Interviewer: The target is a response regulator from Myxococcota, possibly a single domain of it: MSDGEEGRREVWVVEDDRALLQGLLTLIRDRGHRARGFSDPRRALKEALARPPKVLITDYQMPGLDGVELAKTLREKLGPKVPRIFLVSGSRMRRVELTQFDQVLRKPFRFVDLLAMVERALEGPRRRRSGQRLRAVDRADREAFESRSKRRAASEE

The starting binder is: QYLLNSEDEMKRLRAVFKLVEKYGGEKAEEVFREFIRKLVDNNGDMTEEEFEKFLEKAKKKLKQ

Predicted complex (target, then binder):
Amino acid sequence: MSDGEEGRREVWVVEDDRALLQGLLTLIRDRGHRARGFSDPRRALKEALARPPKVLITDYQMPGLDGVELAKTLREKLGPKVPRIFLVSGSRMRRVELTQFDQVLRKPFRFVDLLAMVERALEGPRRRRSGQRLRAVDRADREAFESRSKRRAASEE
Amino acid sequence: QYLLNSEDEMKRLRAVFKLVEKYGGEKAEEVFREFIRKLVDNNGDMTEEEFEKFLEKAKKKLKQ
């Protein structure tokens, strides 16, 4: 497993409102997390395709590329390497559009709610929440593999 | 109490952002961080009096 495939332990924020972008970055950084901001979703897309973050937070309505298109392209191109993608939206959205996101936070929202969402996503390995809620088969297979591999690696401590 | 009036919170955020953007630098970054901490601590329920006090203090700090 290469370090590049583990993904960055960064939170990316894609938001064209500069004050909100800086507020979210400041919030996340003040809690000790690494964060990058993008006011241009096309640049965020290009860079994420090259080196995806662990978590990407996007607004919905943005000039040039909306958050649904951003998330859809990332999932199609990155497959299992896709970051956890969170949407912040003030607009009504169709149910099919929402399937692109791991969580959705409606505007207006509280900064504490966003922070809680981000920290839960950063809590474990890149699949921790999905792994705990995956089908029983996936969980059992992962547990069997991890106990054999981790026990060997961890015992070297 | 639901965070009600995110529009009011956004107006305050933009006002503080505009202020710190005007001055820039380390003091401006510190002022903005302090504001974000207050938003978190107050859960968005900062009173107008609290905000005006913050703004007055921030302006003095940035002019130094």

Designer: Every structure and change in binding here is predicted, not measured.

Interviewer: Would E9K with L39A be worth keeping?

Designer: No, predicted binding declines sharply. The binder's Leu39 rests against the target's Phe111, while its Glu9 has no stable partner. The variant cannot be placed reliably, so I can't tell whether the charge reversal or the smaller side chain matters more.

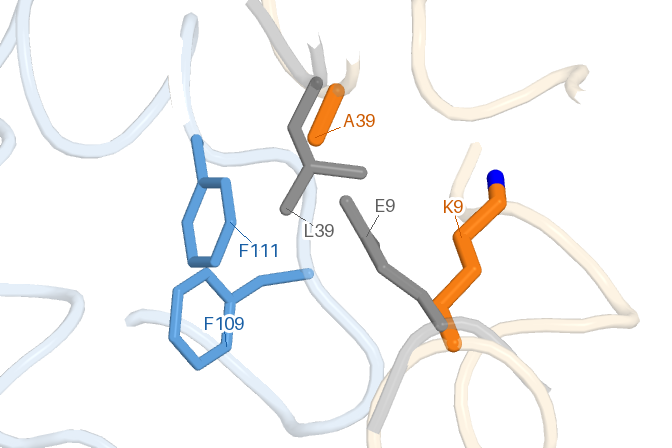
E9K and L39A near the target's Phe109 and Phe111, with old side chains gray, new ones orange and target residues blue. Here and below, any dashes link polar atoms that lie close in one sampled model; a bond that most other predictions lack is treated as absent in the text.

Interviewer: Does F32L with V40G outperform the incumbent?

Designer: No, it is predicted to underperform badly. The binder's Phe32 lies across the target's Gln22, Gly23 and Thr26, and Val40 meets the target's Val112. Both swaps remove hydrophobic bulk, and glycine may loosen the second helix, but the new pose is too uncertain to say.

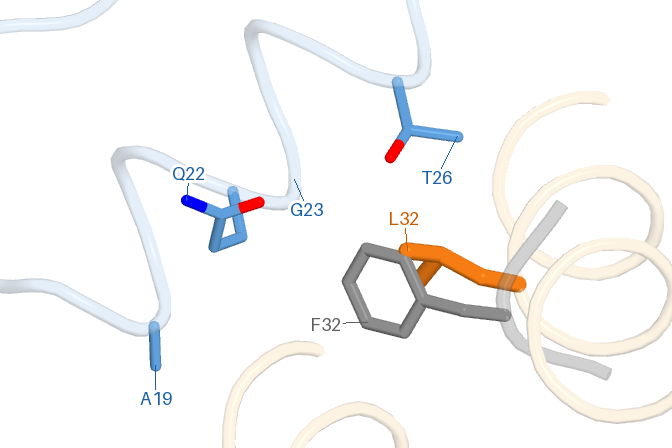
F32L beside the target's Ala19, Gln22, Gly23 and Thr26.

Interviewer: How does binding shift with L3F and L39G?

Designer: Far downward, in the prediction. Leu3 only grazes the target's Phe109 and Arg110, and phenylalanine there settles against Arg110. But Gly39 loses the target's Phe111, and the binder's Arg33 and Arg37 stop packing against the target's Asp30. The second helix seems to give up more than the first gains.

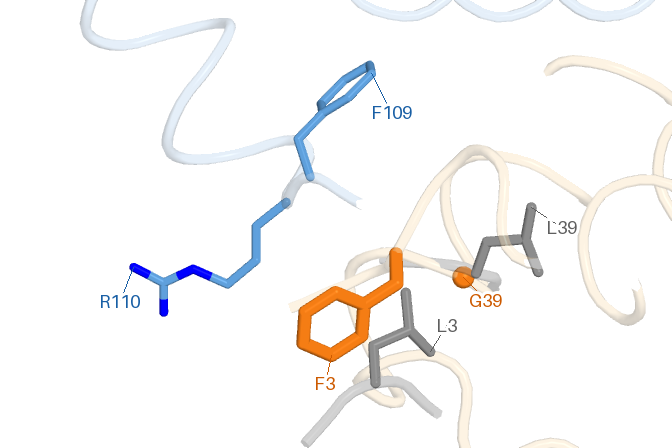
L3F and L39G, with the target's Phe109 and Arg110.

Interviewer: How would R14W and F32H change the interaction?

Designer: They are expected to weaken it greatly, and no dependable pose emerges. Tryptophan cannot reproduce Arg14's salt bridge to the target's Asp17, and histidine is more polar than the phenylalanine covering the target's Gly23. Either could be responsible.

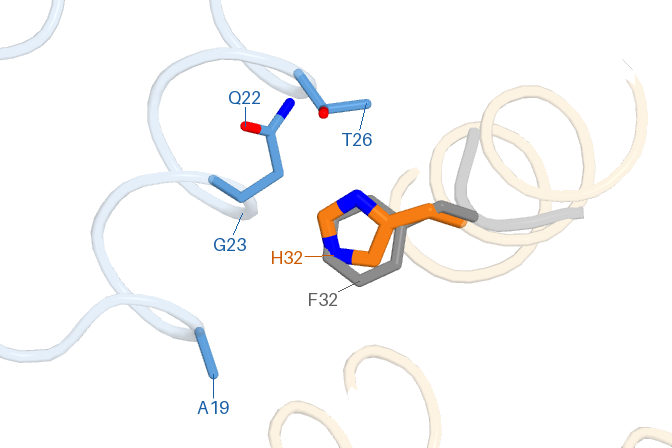
F32H beside the target's Gln22, Gly23 and Thr26.

Interviewer: D41E plus N43R: gain, loss, or wash?

Designer: A predicted loss. Both sit in a binder loop, and neither residue at 41 engages the target steadily. Asn43 brushes the target's Val112, whereas arginine brings a positive charge near the target's Arg110, so repulsion is a plausible cause.

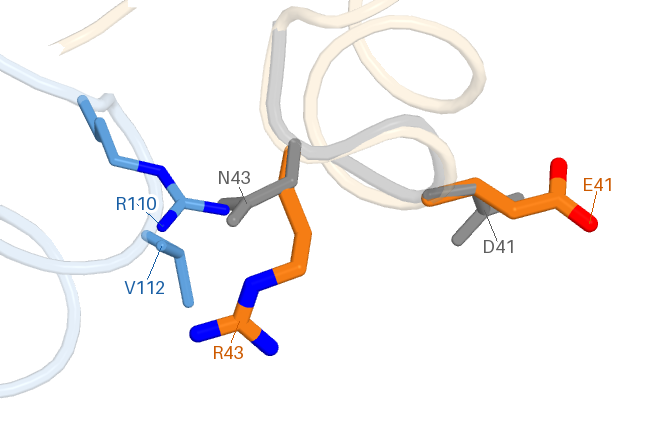
D41E and N43R, with the target's Arg110 and Val112.

Interviewer: Would L3Y with E21Y be worth adopting?

Designer: No, computed binding falls steeply. The binder's Glu21 forms a salt bridge with the target's Arg18, which neutral tyrosine cannot do. With the variant's placement unclear, I can't judge what the ring at position 3 contributes.

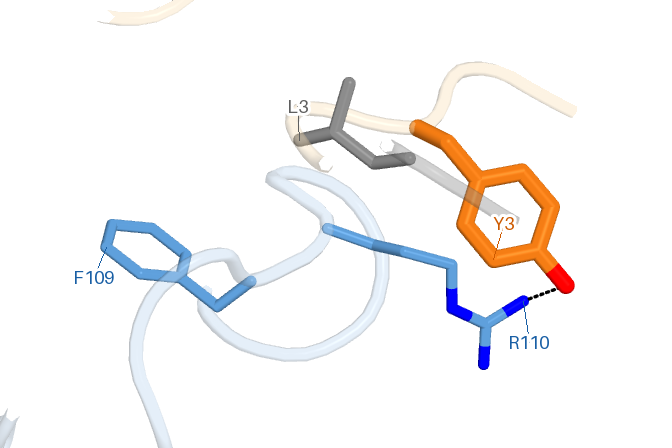
L3Y near the target's Phe109 and Arg110.

Interviewer: Does F32I with I36W beat the incumbent?

Designer: No, it is predicted to fall far short, without a trustworthy pose. The binder's Ile36 fits against the target's Gly23, Thr26 and Leu27. Tryptophan may be too large there, while branched isoleucine at 32 may cover that helix less well than a flat ring.

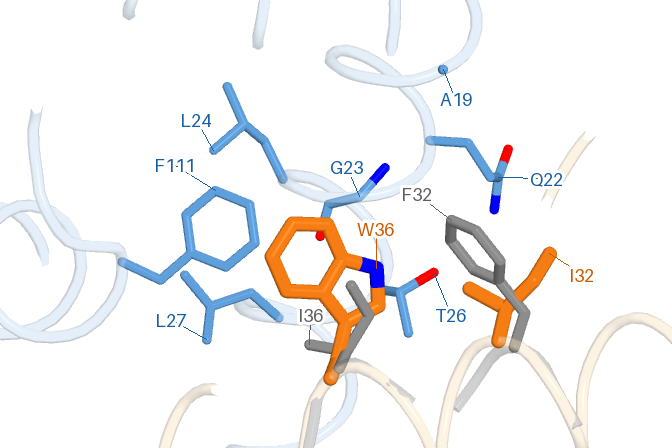
F32I and I36W, with the target's Gly23, Thr26, Leu27 and Phe111.

Interviewer: Which way does binding move with L3W and F17M?

Designer: Sharply down, as modelled. The binder's Phe17 spans the target's Arg18, Ala19 and Gln22. Flexible methionine may replace that rigid face poorly, but the pose is unresolved and the bulky Trp3 could also matter.

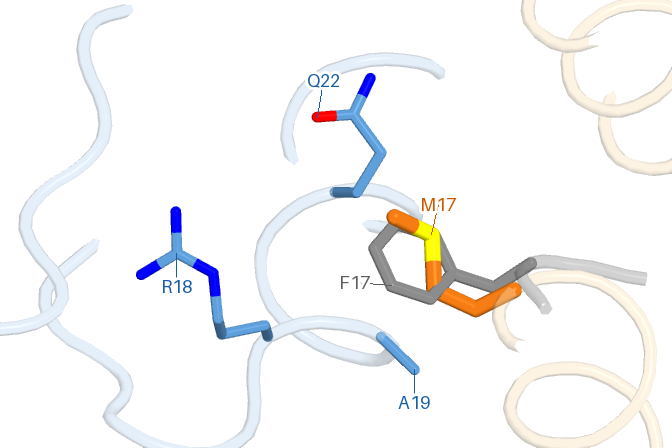
F17M beside the target's Arg18, Ala19 and Gln22.

Interviewer: What would L3I and F17L do to the interaction?

Designer: They would weaken it greatly, the prediction says, again with no reliable placement. The swap at the binder's position 3 is conservative and peripheral, so I suspect the missing ring at 17, though this step doesn't isolate it.

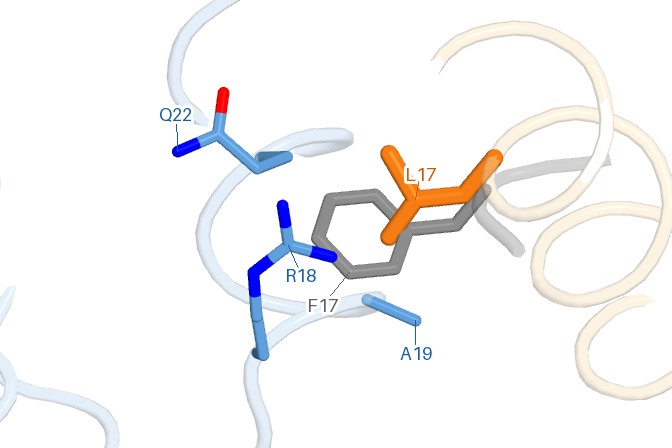
F17L beside the target's Arg18, Ala19 and Gln22.

Interviewer: R14K with R37H: gain, loss, or wash?

Designer: A large predicted loss. Lys14 keeps the salt bridge to the target's Asp17 but no longer packs on Ala19. His37 offers the target's Asp30 a hydrogen bond in place of a salt bridge, and the binder's Arg33 takes over that pairing. Elsewhere, Val40 gains the target's Leu27 and Phe32 loses the target's Thr26. These modest exchanges don't fully explain the drop.

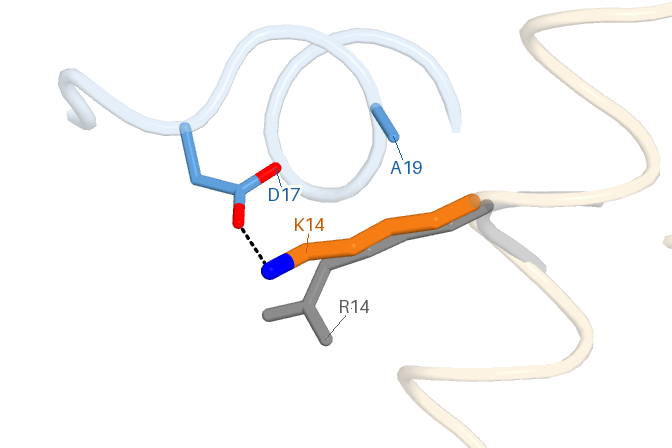
R14K beside the target's Asp17 and Ala19.

Interviewer: Are L13V and F17L worth keeping?

Designer: No, predicted binding declines heavily, and the pose is uncertain. The binder's Leu13 touches the target's Ala19 and Leu20. Valine is shorter and less comfortable in a helix, so with Phe17 also reduced, the first helix may fit poorly.

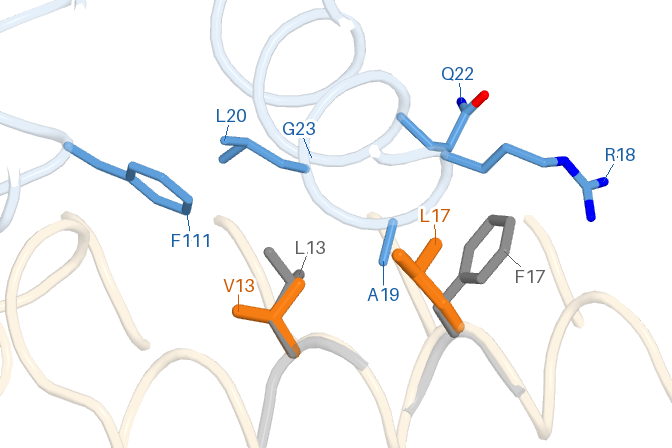
L13V and F17L, with the target's Arg18, Ala19, Leu20 and Gln22.

Interviewer: Does L3Y with S6R outperform the incumbent?

Designer: No, its predicted binding is much worse. Tyr3 gains packing against the target's Arg110, and Arg6 touches the target's Pro108 as serine does. The contacts don't explain the result, although a long, positive side chain may be unwelcome on a target loop carrying Lys107 and Arg110.

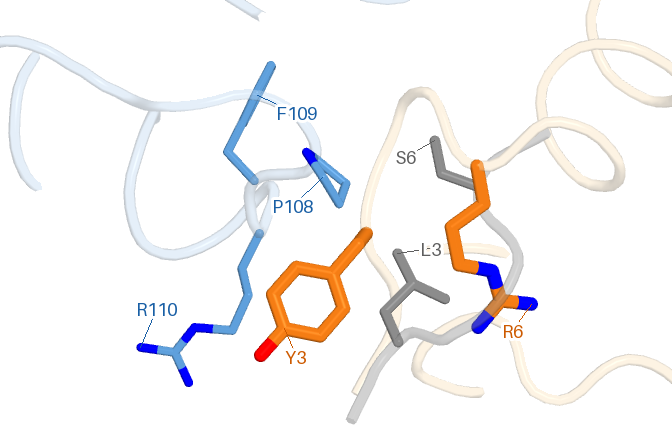
L3Y and S6R, with the target's Pro108, Phe109 and Arg110.

Interviewer: How does binding shift with E21T and L39A?

Designer: Downward, in the model. Thr21 gives up the salt bridge to the target's Arg18, while Ala39 still reaches the target's Phe111. The binder's Ser6 and Glu7 gain contact with the target's Phe109 and Pro108, respectively, and Glu9 hydrogen-bonds to the backbone of Phe111. The loss is milder than when L39A accompanies E9K, hinting that Lys9 is costly.

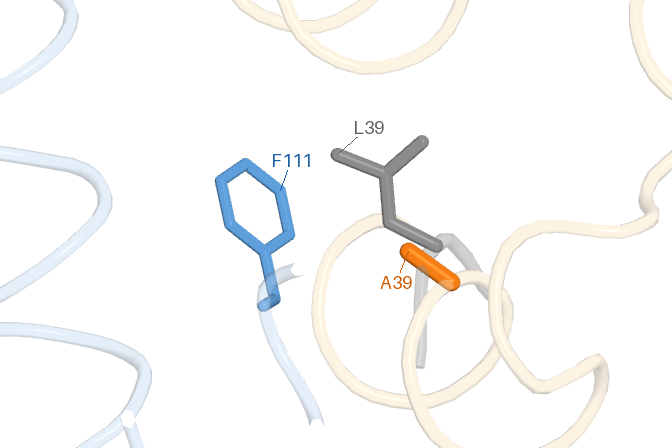
L39A beside the target's Phe111.

Interviewer: How would E21H and R37Q change the interaction?

Designer: They are predicted to weaken it severely, leaving no credible pose. Each replaces a charged binder residue with a largely neutral one, presumably forfeiting the salt bridges to the target's Arg18 and Asp30 together.

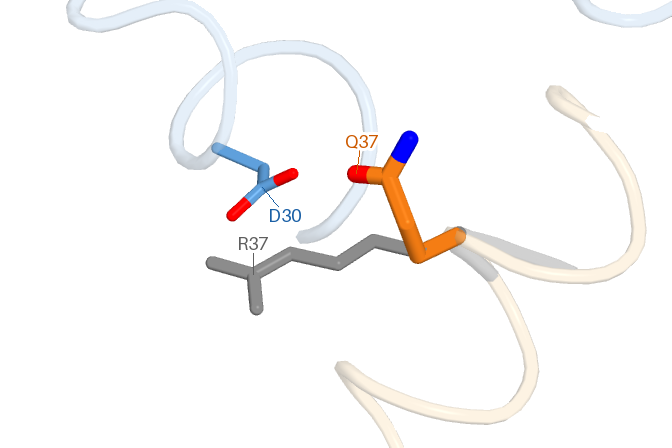
R37Q beside the target's Asp30.

Interviewer: E21R plus N43Y: gain, loss, or wash?

Designer: A computed loss. Arg21 only skims the target's Arg18, so an attractive pair becomes a like-charged one. Tyr43 just brushes the target's Arg110 and Val112, apparently adding little. The starting design remains the incumbent.

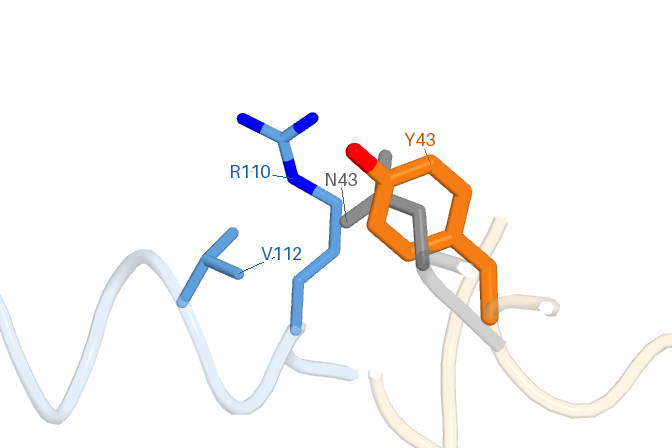
N43Y near the target's Arg110 and Val112.

Interviewer: Would E7Q with M10F be worth adopting?

Designer: Yes, predicted binding improves, and both swaps enter the incumbent. Met10 touches the target's Leu20, whereas Phe10 also reaches Lys107, Pro108, Phe109 and Phe111. Gln7 rests on Pro108, where glutamate has no steady contact. The binder's Ser6 gains the target's Phe109, and Glu9 packs on Arg110 and hydrogen-bonds to Phe111's backbone, though Arg14 leaves the target's Ala19. The ring plausibly fills a hydrophobic space between the target's helix and loop, but the swaps share the credit.

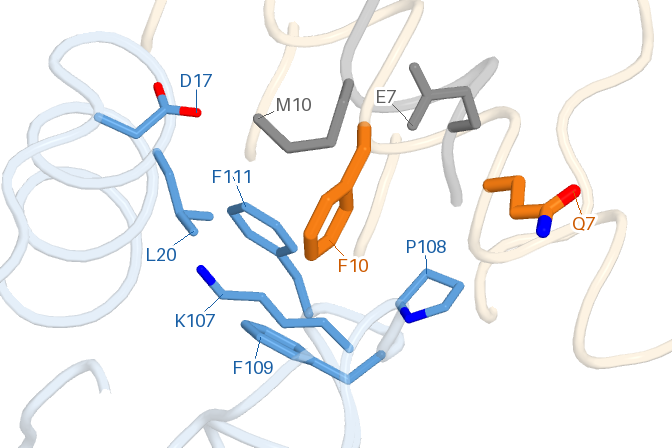
E7Q and M10F, with the target's Leu20, Lys107, Pro108, Phe109 and Phe111.

Interviewer: Does Q7V with N43F outperform this incumbent?

Designer: No, it is predicted to underperform by a wide margin. Val7 hardly reaches the target's Pro108, and the binder's Phe10 loses the target's Phe111. Phe43 keeps the backbone hydrogen bond that Asn43 now makes to the target's Arg110, and adds packing on Val112. That apparently fails to offset a looser first helix.

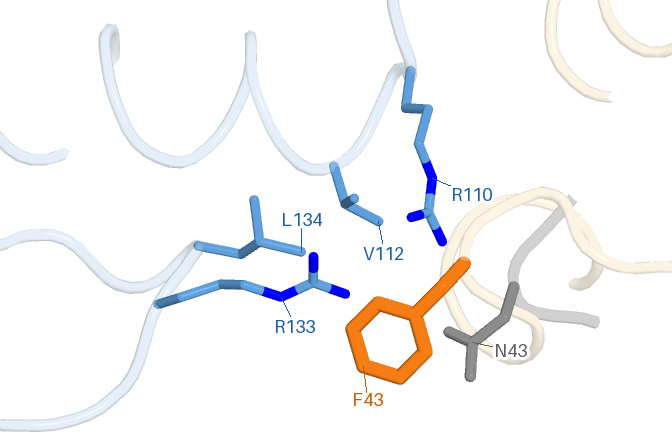
N43F near the target's Arg110 and Val112.

Interviewer: How does binding shift with N5S and S6A?

Designer: Upward, by the prediction, so both are carried forward. Asn5 has no lasting contact, but Ser5 packs on and hydrogen-bonds to the target's Arg110. Ala6 keeps the target's Pro108 and Phe109 and adds Arg110. The binder's Tyr2 bonds to Arg110's backbone, Leu3 meets the target's Pro108, and Val40 gains the target's Leu27, while Ile36 loses Phe111. Together, these small side chains may let the first helix sit closer to the target's loop.

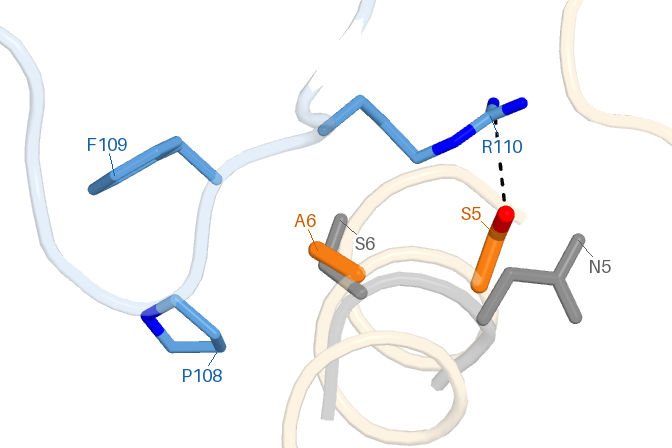
N5S and S6A, with the target's Pro108, Phe109 and Arg110.

Interviewer: Which design comes out best overall?

Designer: The one carrying N5S, S6A, E7Q and M10F. It is predicted to bind far better than the start, with a confidently modelled interface: QYLLSAQDEFKRLRAVFKLVEKYGGEKAEEVFREFIRKLVDNNGDMTEEEFEKFLEKAKKKLKQ

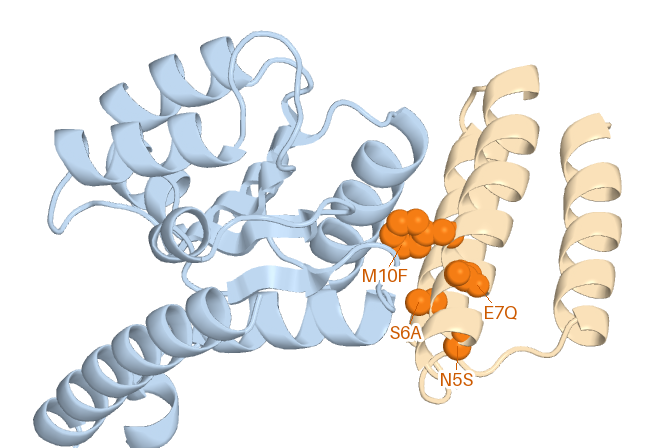
The final complex, with the target pale blue, the binder pale orange and the changed side chains as orange spheres.

Interviewer: What does this target want from a binder?

Designer: The predictions favor a hydrophobic center. The binder's Phe10 and Leu13 meet the target's Leu20 and Phe111, flat rings at 17 and 32 cover the target helix from Arg18 to Thr26, and aliphatic Ile36, Leu39 and Val40 pack around the target's Leu27, Phe111 and Val112.

Around that center, they favor complementary charges: the binder's Glu9, Arg14, Glu21 and Arg37 pair with the target's Arg110, Asp17, Arg18 and Asp30, respectively. Along the target's loop, they favor small residues at 5 and 6 and glutamine at 7, with Tyr2 hydrogen-bonding to the target's Arg110 and Asp113.

They disfavor shrinking the central side chains, tryptophan at 36, breaking salt bridges, and positive charges near the target's Arg18 or Arg110. Because the swaps all come in pairs, each preference for a single position remains an inference.